Reshaping a minibinder against a thioredoxin-like domain

The starting design is an 83-residue minibinder modelled against a thioredoxin-like fold domain-containing protein from a Chloroflexota bacterium.

Target sequence: MPLLRDADRQGLRQQLEKLTTPVKLVFFTQALDCEYCGLTKQVLEEITSLTDKVQLQEYNFQVDKQAVFDYKIARVPAIAVVRMESPKLLITGSEKPVERDYGIRYYGVPAGFEFAALISDIMDVSSGDSGLSAQTKSILKQLQEPLHLQVFSTPT

Starting binder: GLKIKIIASKDSESSEKVPKEIKKQIEEILKKSENKYLDILKFLARLALEEKISVEFINLEQNPEEFEKIKFPTKGTIFVLIN

A model of the two together, with the target as the first chain:
């Protein structure tokens, strides 16, 4: 993984300062037979080092089977981008954040343009606003069944 | 340039499940964007925030088991499989 240049780090830090609602990167890894797990963790830690509004939650794919099931993770390395919302009702002494999972996942190292896309996703998830037109939002609301998109790329 | 192929996970299903307006916006990005690849990824992820679509981004080279889903992977093409 190339290190971020100082100017890129400063620009990214300034961008991440605009986060409002915290975001959690749910990272699935394993110690053996995962060529890209180490590099993926380094990329994610680069992001979390720049802001306290992005947290990293690591799970072991072989051990943490409930998390694998709950987040619907198929393989490693995997990243889920979730929104950490404050509860609407406060209960004194033990209040926990509520996760909102829009269903955004990454499989493989988010490098190059995928890194920029991940940053954009973090910003969008934090805001909770897709930025899509009212027309597009209305069309999506009318979908009769949920869609799951698998987006495959062969970077060049 | 960058091409996008929308395919179904089953032969009896087609890309017709994707609203025409969404396909139109993808075509506008491919026609006008300076960074088509990045803007496609951003657009697809934004669809998920409306809570009717989930999206997973898969690096095909790093996930070779997924090659069986894509018969003829072509350099410079994004494949979107609908399940």
């Amino acid at each position: 993984m190339p290190l971020l240049r100082d100017a890129d780090r400063q620009g990214l830090r300034q961008q991440l300062e605009k986060l409002t609602t915290p975001v959690k990167l749910v990272f699935f890894t394993q110690a053996l037979d995962c060529e890209y797990c180490g590099l993926t963790k380094q990329v994610l830690e680069e992001i979390t080092s720049l802001t306290d509004k992005v947290q990293l939650q690591e799970y072991n794919f072989q051990v943490d089977k409930q998390a694998v099931f709950d987040y619907k993770i198929a393989r490693v390395p995997a990243i889920a981008v979730v929104r950490m919302e404050s509860p609407k009702l406060l209960i004194t002494g033990s209040e926990k954040p509520v996760e909102r999972d829009y269903g955004i996942r990454y499989y493989g190292v988010p490098a190059g343009f995928e890194f920029a896309a991940l940053i954009s996703d973090i910003m969008d998830v934090s805001s909770g606003d897709s930025g899509l037109s009212a027309q597009t939002k209305s069309i999506l609301k009318q979908l009769q069944e949920p869609l799951h998109l698998q987006v495959f790329s062969t970077p060049t | 340039g960058l091409k996008i192929k929308i395919i179904a996970s089953k032969d009896s299903e087609s890309s017709e499940k994707v609203p025409k307006e969404i396909k139109k916006q993808i075509e506008e990005i491919l026609k006008k964007s300076e960074n088509k690849y990045l803007d496609i990824l951003k657009f697809l992820a934004r669809l998920a925030l409306e809570e009717k679509i989930s999206v997973e981004f898969i690096n095909l080279e790093q996930n070779p088991e997924e090659f069986e889903k894509i018969k003829f992977p072509t350099k410079g093409t994004i494949f979107v499989l609908i399940n």

The binder's second strand pairs with target strands on both sides, around Arg105 and Val151. Its second helix lies along the target's Phe113 to Val125, and its first helix and third strand add contacts nearby. All structures and binding outcomes here are computed predictions, not measurements. Each trial mutates the binder, starting from the running best.

Binder Glu51, in a loop, forms a salt bridge with target Arg100, and the third helix's Lys69 hydrogen-bonds to target Gln150. Does Glu51Met + Lys69Gln favour binding or disfavour it? Neither, the prediction suggests. Both interactions vanish, though methionine still touches target Tyr102, so these polar links seem dispensable.

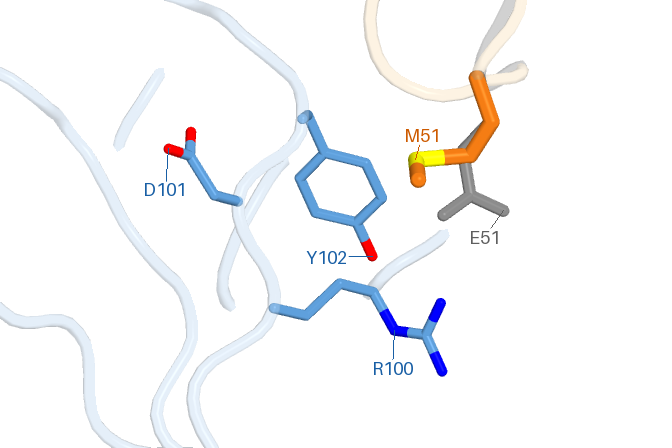
Glu51Met near target Arg100 and Tyr102, with the old side chain gray, the new one orange and target residues blue. Here and below, any dashes link polar atoms that lie close in one sampled model; the discussion ignores those that don't recur across predictions.

In the binder, Arg46 pairs with target Asp124, Leu47 grazes target Leu140, and strand residue Glu56 lies against target Arg105 while hydrogen-bonding to His148 and Gln150. What does Arg46Phe + Leu47Ala + Glu56Gln do to engagement? It is predicted to become far weaker. The salt bridge and the His148 bond disappear. Removing charges that complement the target is a plausible cause, though no mutation is isolated.

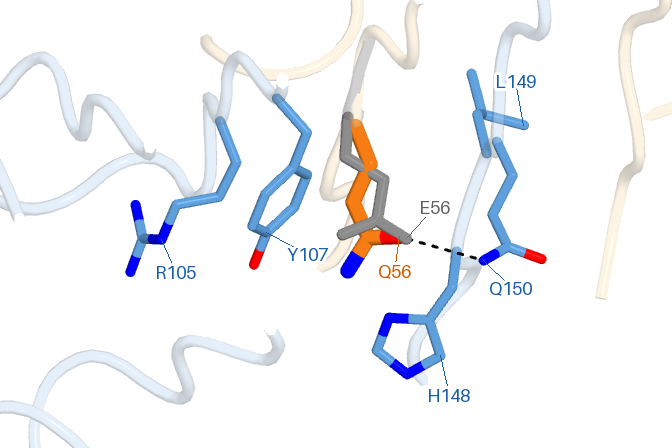
Glu56Gln with target Arg105, Tyr107, His148 and Gln150.

Binder Leu49 nestles among target Tyr102, Val125 and the loop that follows, Glu51 pairs with target Arg100, and Phe57 touches target Tyr106 and Val151. Is Leu49Ala + Glu51Gln + Phe57Leu a gain-of-affinity change? No, predicted affinity falls. Alanine reaches only target Ser130, glutamine disengages, and leucine loses Val151. Since the Arg100 bridge seemed expendable earlier, lost hydrophobic packing is the likelier explanation.

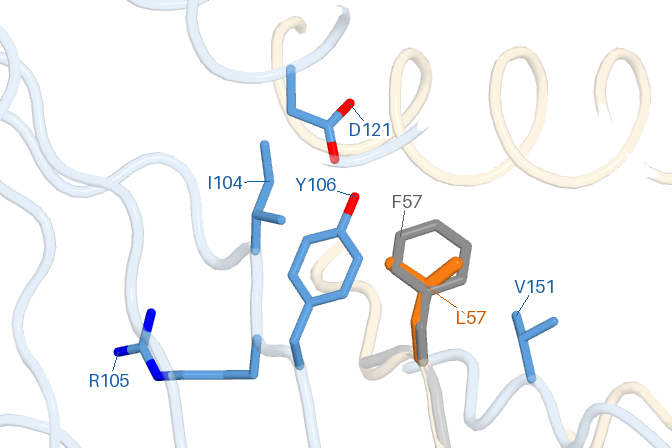
Phe57Leu with target Tyr106 and Val151.

The binder's helical Leu44 meets target Val151, while strand residues Ile58 and Phe79 both touch target Phe152. Does Leu44Ile + Ile58Gln + Phe79Arg make the binder stickier? No, it is modelled as about equally sticky. Isoleucine shifts to target Leu149, glutamine keeps the backbone pairing, and arginine loses contact. New contacts from the binder's N-terminus may compensate.

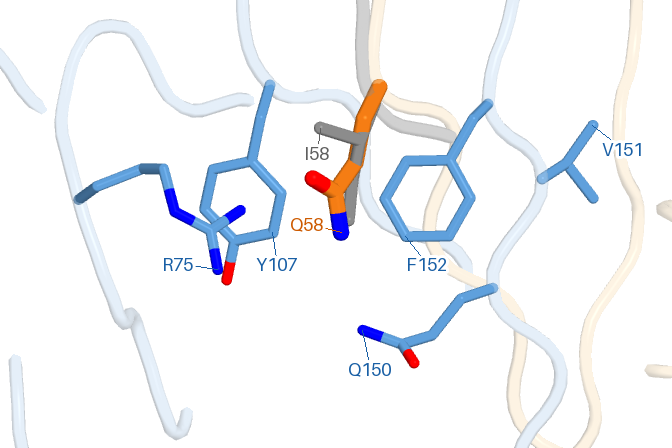
Ile58Gln with target Tyr107, Gln150 and Phe152.

On the binder's second helix, Leu44 touches target Val151, and Ala48 sits against target Tyr102 and Ile104. Is Leu44Ile + Ala48Thr likely to harm binding? No, it is predicted to be neutral. Both replacements keep those partners, suggesting room for modest, uncharged changes.

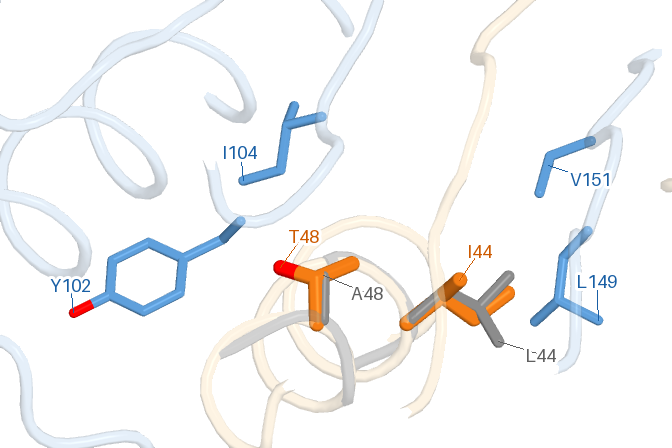
Leu44Ile + Ala48Thr with target Tyr102, Ile104 and Val151.

Binder Gln25, Ser54 and Asn83 hydrogen-bond to target Thr136, His148 and Gln150, respectively. Does Gln25Pro + Ser54Thr + Asn83Thr favour binding or disfavour it? Neither, in the model. The Thr136 and Gln150 bonds go, but Thr54 retains a hydroxyl for His148 and keeps the strand pairing, which may matter more.

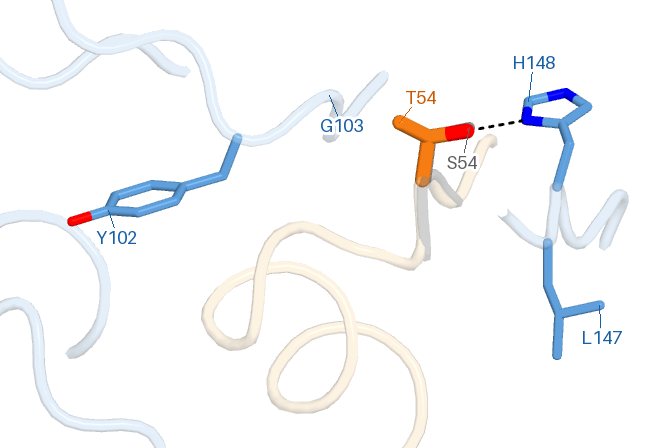
Ser54Thr with target Gly103, Leu147 and His148.

Binder Ala48 faces target Tyr102 and Ile104, and the third strand's Leu81 touches target Phe152. What follows for engagement from Ala48Glu + Leu81Ile? Much weaker engagement is predicted. Ile81 keeps its contacts. Glu48 hydrogen-bonds to the target's Ile104 backbone but leaves Tyr102, and binder Val55 loses its pairing with target Gly103. A longer, charged side chain probably disrupts this snug hydrophobic site.

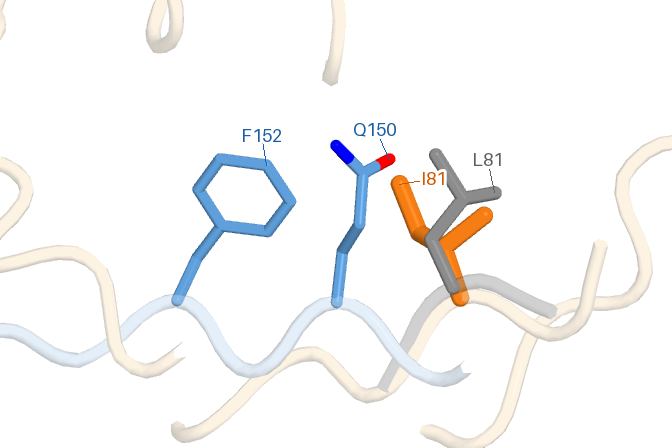
Leu81Ile with target Gln150 and Phe152.

Binder Tyr37 touches target Phe113 and hydrogen-bonds to Glu114 and Ser153. Binder Leu60 touches target Thr154, and Glu65 pairs with target Arg75. Is Tyr37His + Leu60Met + Glu65Asp a gain-of-affinity change? No, predicted affinity is about unchanged. Histidine keeps only Phe113 and the shorter aspartate loses its salt bridge, perhaps offset by methionine reaching target Phe152.

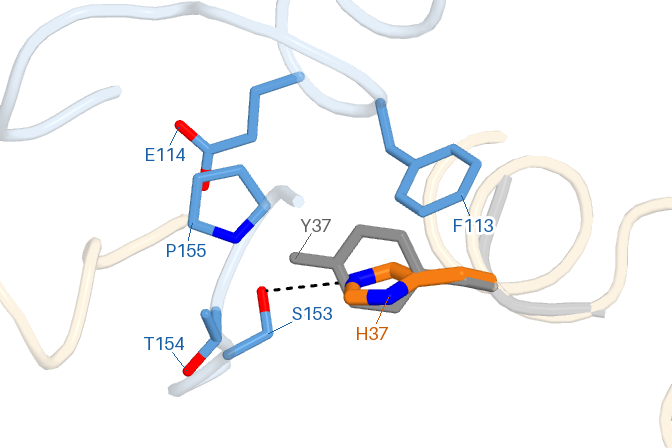
Tyr37His with target Phe113, Glu114 and Ser153.

Binder Val55, in the second strand, contacts target Leu149, and terminal Asn83 bonds to target His148 and Gln150. Does Val55Phe + Asn83Leu make the binder stickier? No, the model finds it about as sticky. Leucine disengages, while phenylalanine reaches target Ile104 and Val151 with its backbone pairing intact. Position 55 apparently accommodates a larger hydrophobe.

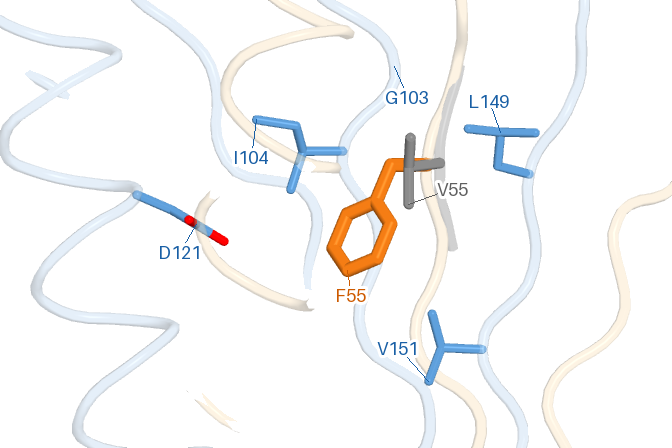
Val55Phe with target Ile104, Leu149 and Val151.

Binder Leu47 skims target Leu140, Ile53 meets target Leu143, Leu147 and Leu149, and loop residue Lys75 brushes target Thr154. Is Leu47Val + Ile53Phe + Lys75Glu likely to be harmful? No, the predicted effect is neutral. Val47 and Phe53 both settle against Leu140, and Glu75 stays peripheral. This leucine-rich patch may already be adequately covered.

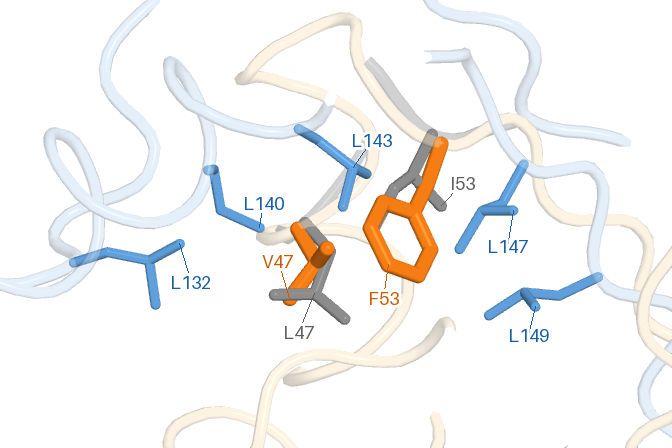
Leu47Val + Ile53Phe with target Leu140, Leu143, Leu147 and Leu149.

Binder Asn35, in a loop, touches target Phe113, and Phe57 lies against target Tyr106 and Val151. Does Asn35His + Phe57Tyr favour binding or disfavour it? Neither, by prediction. Histidine loses contact, but tyrosine keeps both partners, unlike the earlier leucine. An aromatic ring seems suited to spanning them.

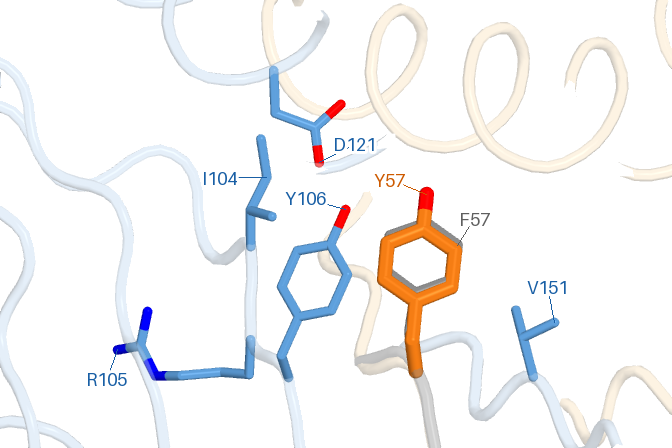
Phe57Tyr with target Tyr106 and Val151.

Binder Glu61, in a loop, only brushes target Ser153 to Pro155, while Phe79 touches target Phe152. What would you expect of Glu61Tyr + Phe79Tyr? Stronger engagement is predicted, and this becomes the running best. Tyr61 rests against target Thr154, Tyr79 keeps Phe152, and binder Thr74 gains a hydrogen bond to Thr154. Better coverage of that strand end may help, though neither tyrosine can be credited alone.

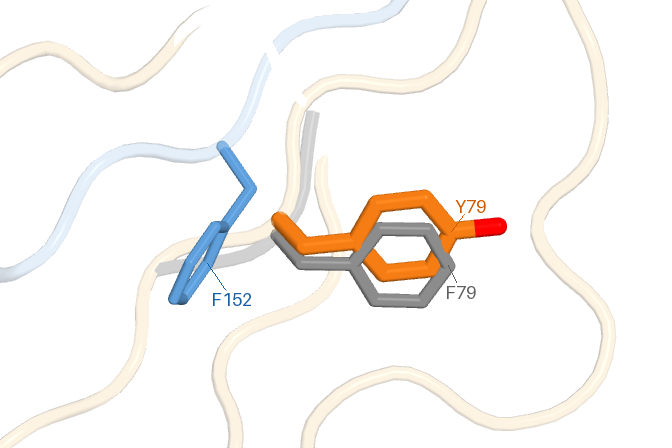
Phe79Tyr with target Phe152.

Binder Asn59 pairs with the backbone of target Tyr107, Tyr61 touches target Thr154, and Gln62 hydrogen-bonds to target Val109. Is Asn59Ile + Tyr61Leu + Gln62Phe a gain-of-affinity change? No, computed affinity holds about level. Isoleucine adds contacts around target Pro110, leucine moves to target Tyr36 and Pro155, and phenylalanine disengages. Gains and losses may cancel.

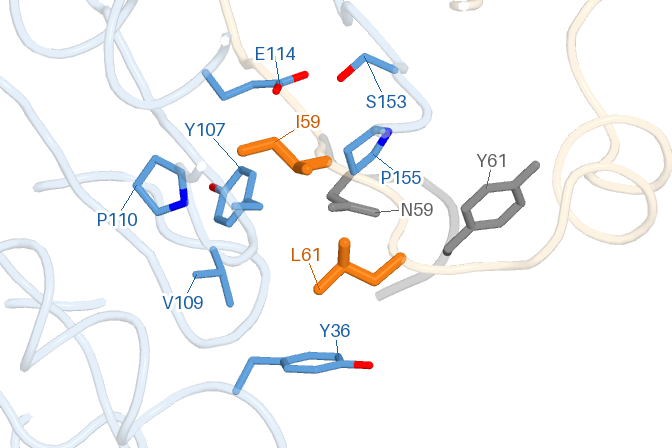
Asn59Ile + Tyr61Leu with target Tyr36, Tyr107, Pro110 and Pro155.

In the binder's helices, Pro19 touches target Ile139 and Leu143, Tyr37 meets target Phe113, Glu114 and Ser153, and Ala45 grazes target Ile104 and Asp121. Does Pro19Leu + Tyr37Arg + Ala45Gly make the binder stickier? Yes, it is predicted to be stickier and becomes the running best. Arginine retains Phe113 and Ser153 and adds a hydrogen bond to the target's Thr154 backbone. Gly45 stays marginal and Leu19 has no stable contact, but binder Ser14 now reaches target Leu143 and Gln144. Either the arginine's reach or a resettled first helix could be responsible.

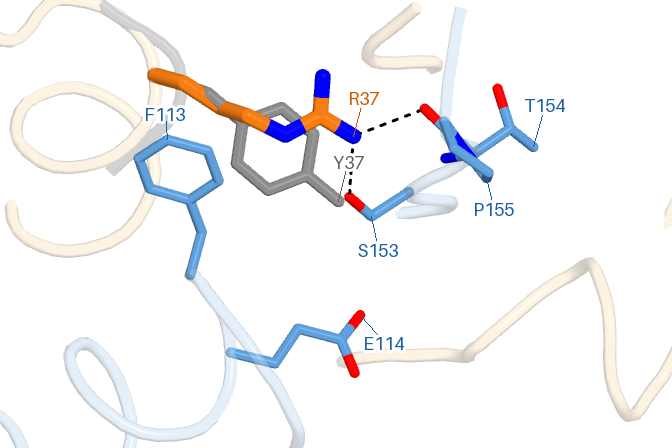
Tyr37Arg with target Phe113, Ser153 and Thr154.

Binder Glu34 and Glu68 make no lasting target contact, and Leu81 touches target Phe152. Is Glu34Lys + Glu68Lys + Leu81Ile likely to be harmful? No, it is expected to be neutral. The lysines stay clear, and binder Phe67 meets Phe152 as Ile81 withdraws. This tolerance, although in a changed background, points to Ala48Glu as the cause of the earlier large drop.

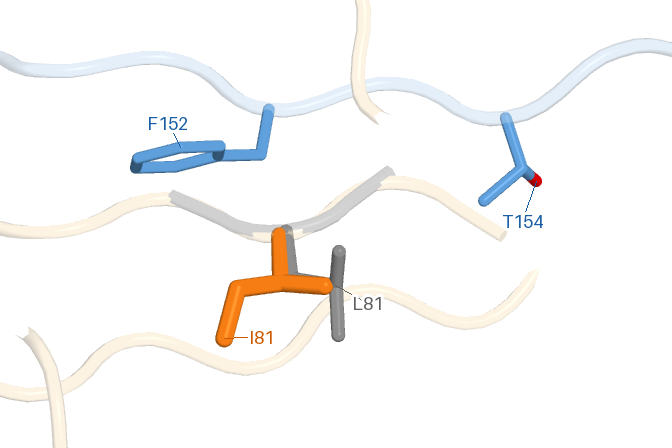
Leu81Ile with target Phe152 and Thr154.

Binder Glu56 lies against target Arg105 and Tyr107 and hydrogen-bonds to Gln150, while Leu60 skims target Phe152 and Ser153. Does Glu56Gln + Leu60Glu favour binding or disfavour it? The prediction is that it disfavours it. Gln56 loses the Gln150 bond, although Glu60 gains a salt bridge with target Arg75. Both trials containing Glu56Gln fare worse, suggesting that an acid suits the site beside Arg105, but neither tests it alone.

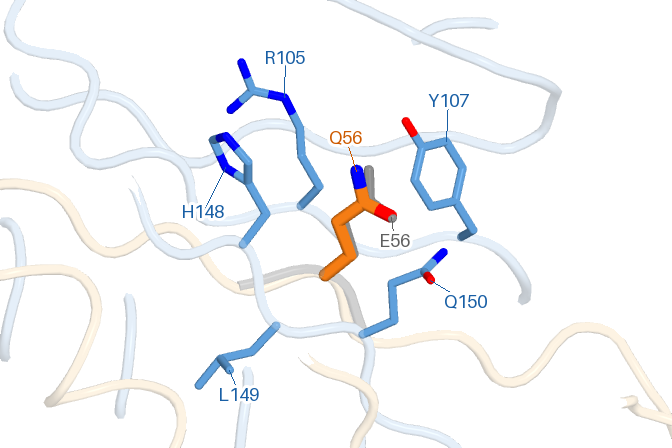
Glu56Gln with target Arg105, Tyr107 and Gln150.

The binder's helical Lys42 touches target Ser120, and its strand residue Val80 touches target Val151. What should Lys42Arg + Val80Ile do to engagement? Probably little, according to the model. Arginine keeps Ser120, and isoleucine shifts to target Leu149 with its backbone pairing preserved, as seems reasonable for such conservative mutations.

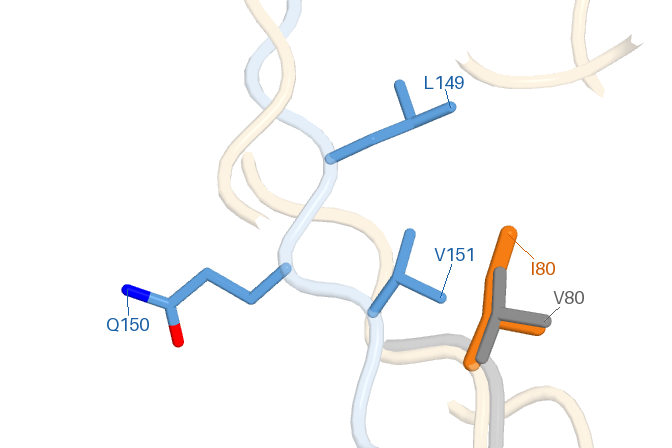
Val80Ile with target Leu149, Gln150 and Val151.

The best design overall carries Glu61Tyr + Phe79Tyr and Pro19Leu + Tyr37Arg + Ala45Gly. It is predicted to bind better than the start, with a confidently modelled interface.

Final binder: GLKIKIIASKDSESSEKVLKEIKKQIEEILKKSENKRLDILKFLGRLALEEKISVEFINLYQNPEEFEKIKFPTKGTIYVLIN

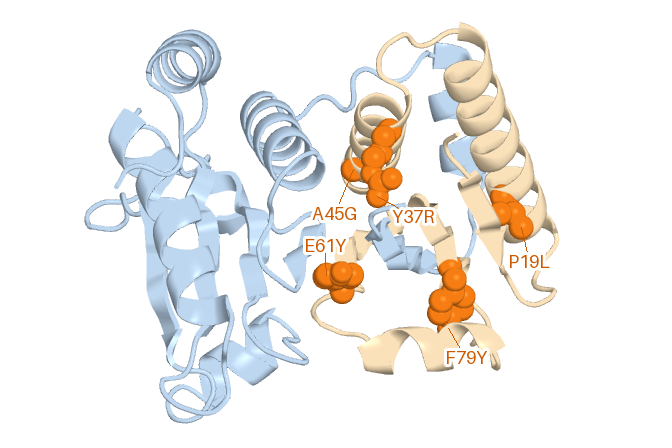
The final complex, with the target pale blue, the binder pale orange and side chains that differ from the start as orange spheres.

For this target, the predictions favour a binder strand, here positions 54 to 59, that pairs with target strands on both sides. They favour hydrophobes at binder positions 53 and 55, an acid at 56 beside target Arg105, and an aromatic at 57 against target Tyr106 and Val151. On the second helix, they favour a small uncharged residue at 48, leucine at 49 and, less certainly, arginine at 46 facing target Asp124. Arginine at 37 and tyrosines at 61 and 79, near target Phe152 to Pro155, belong to the improved combinations but are unproven individually. The changes to avoid appear to be adding charge at 48, neutralising 56, and shrinking 49 and 57 together, while the salt bridges from binder positions 51 and 65 seem optional.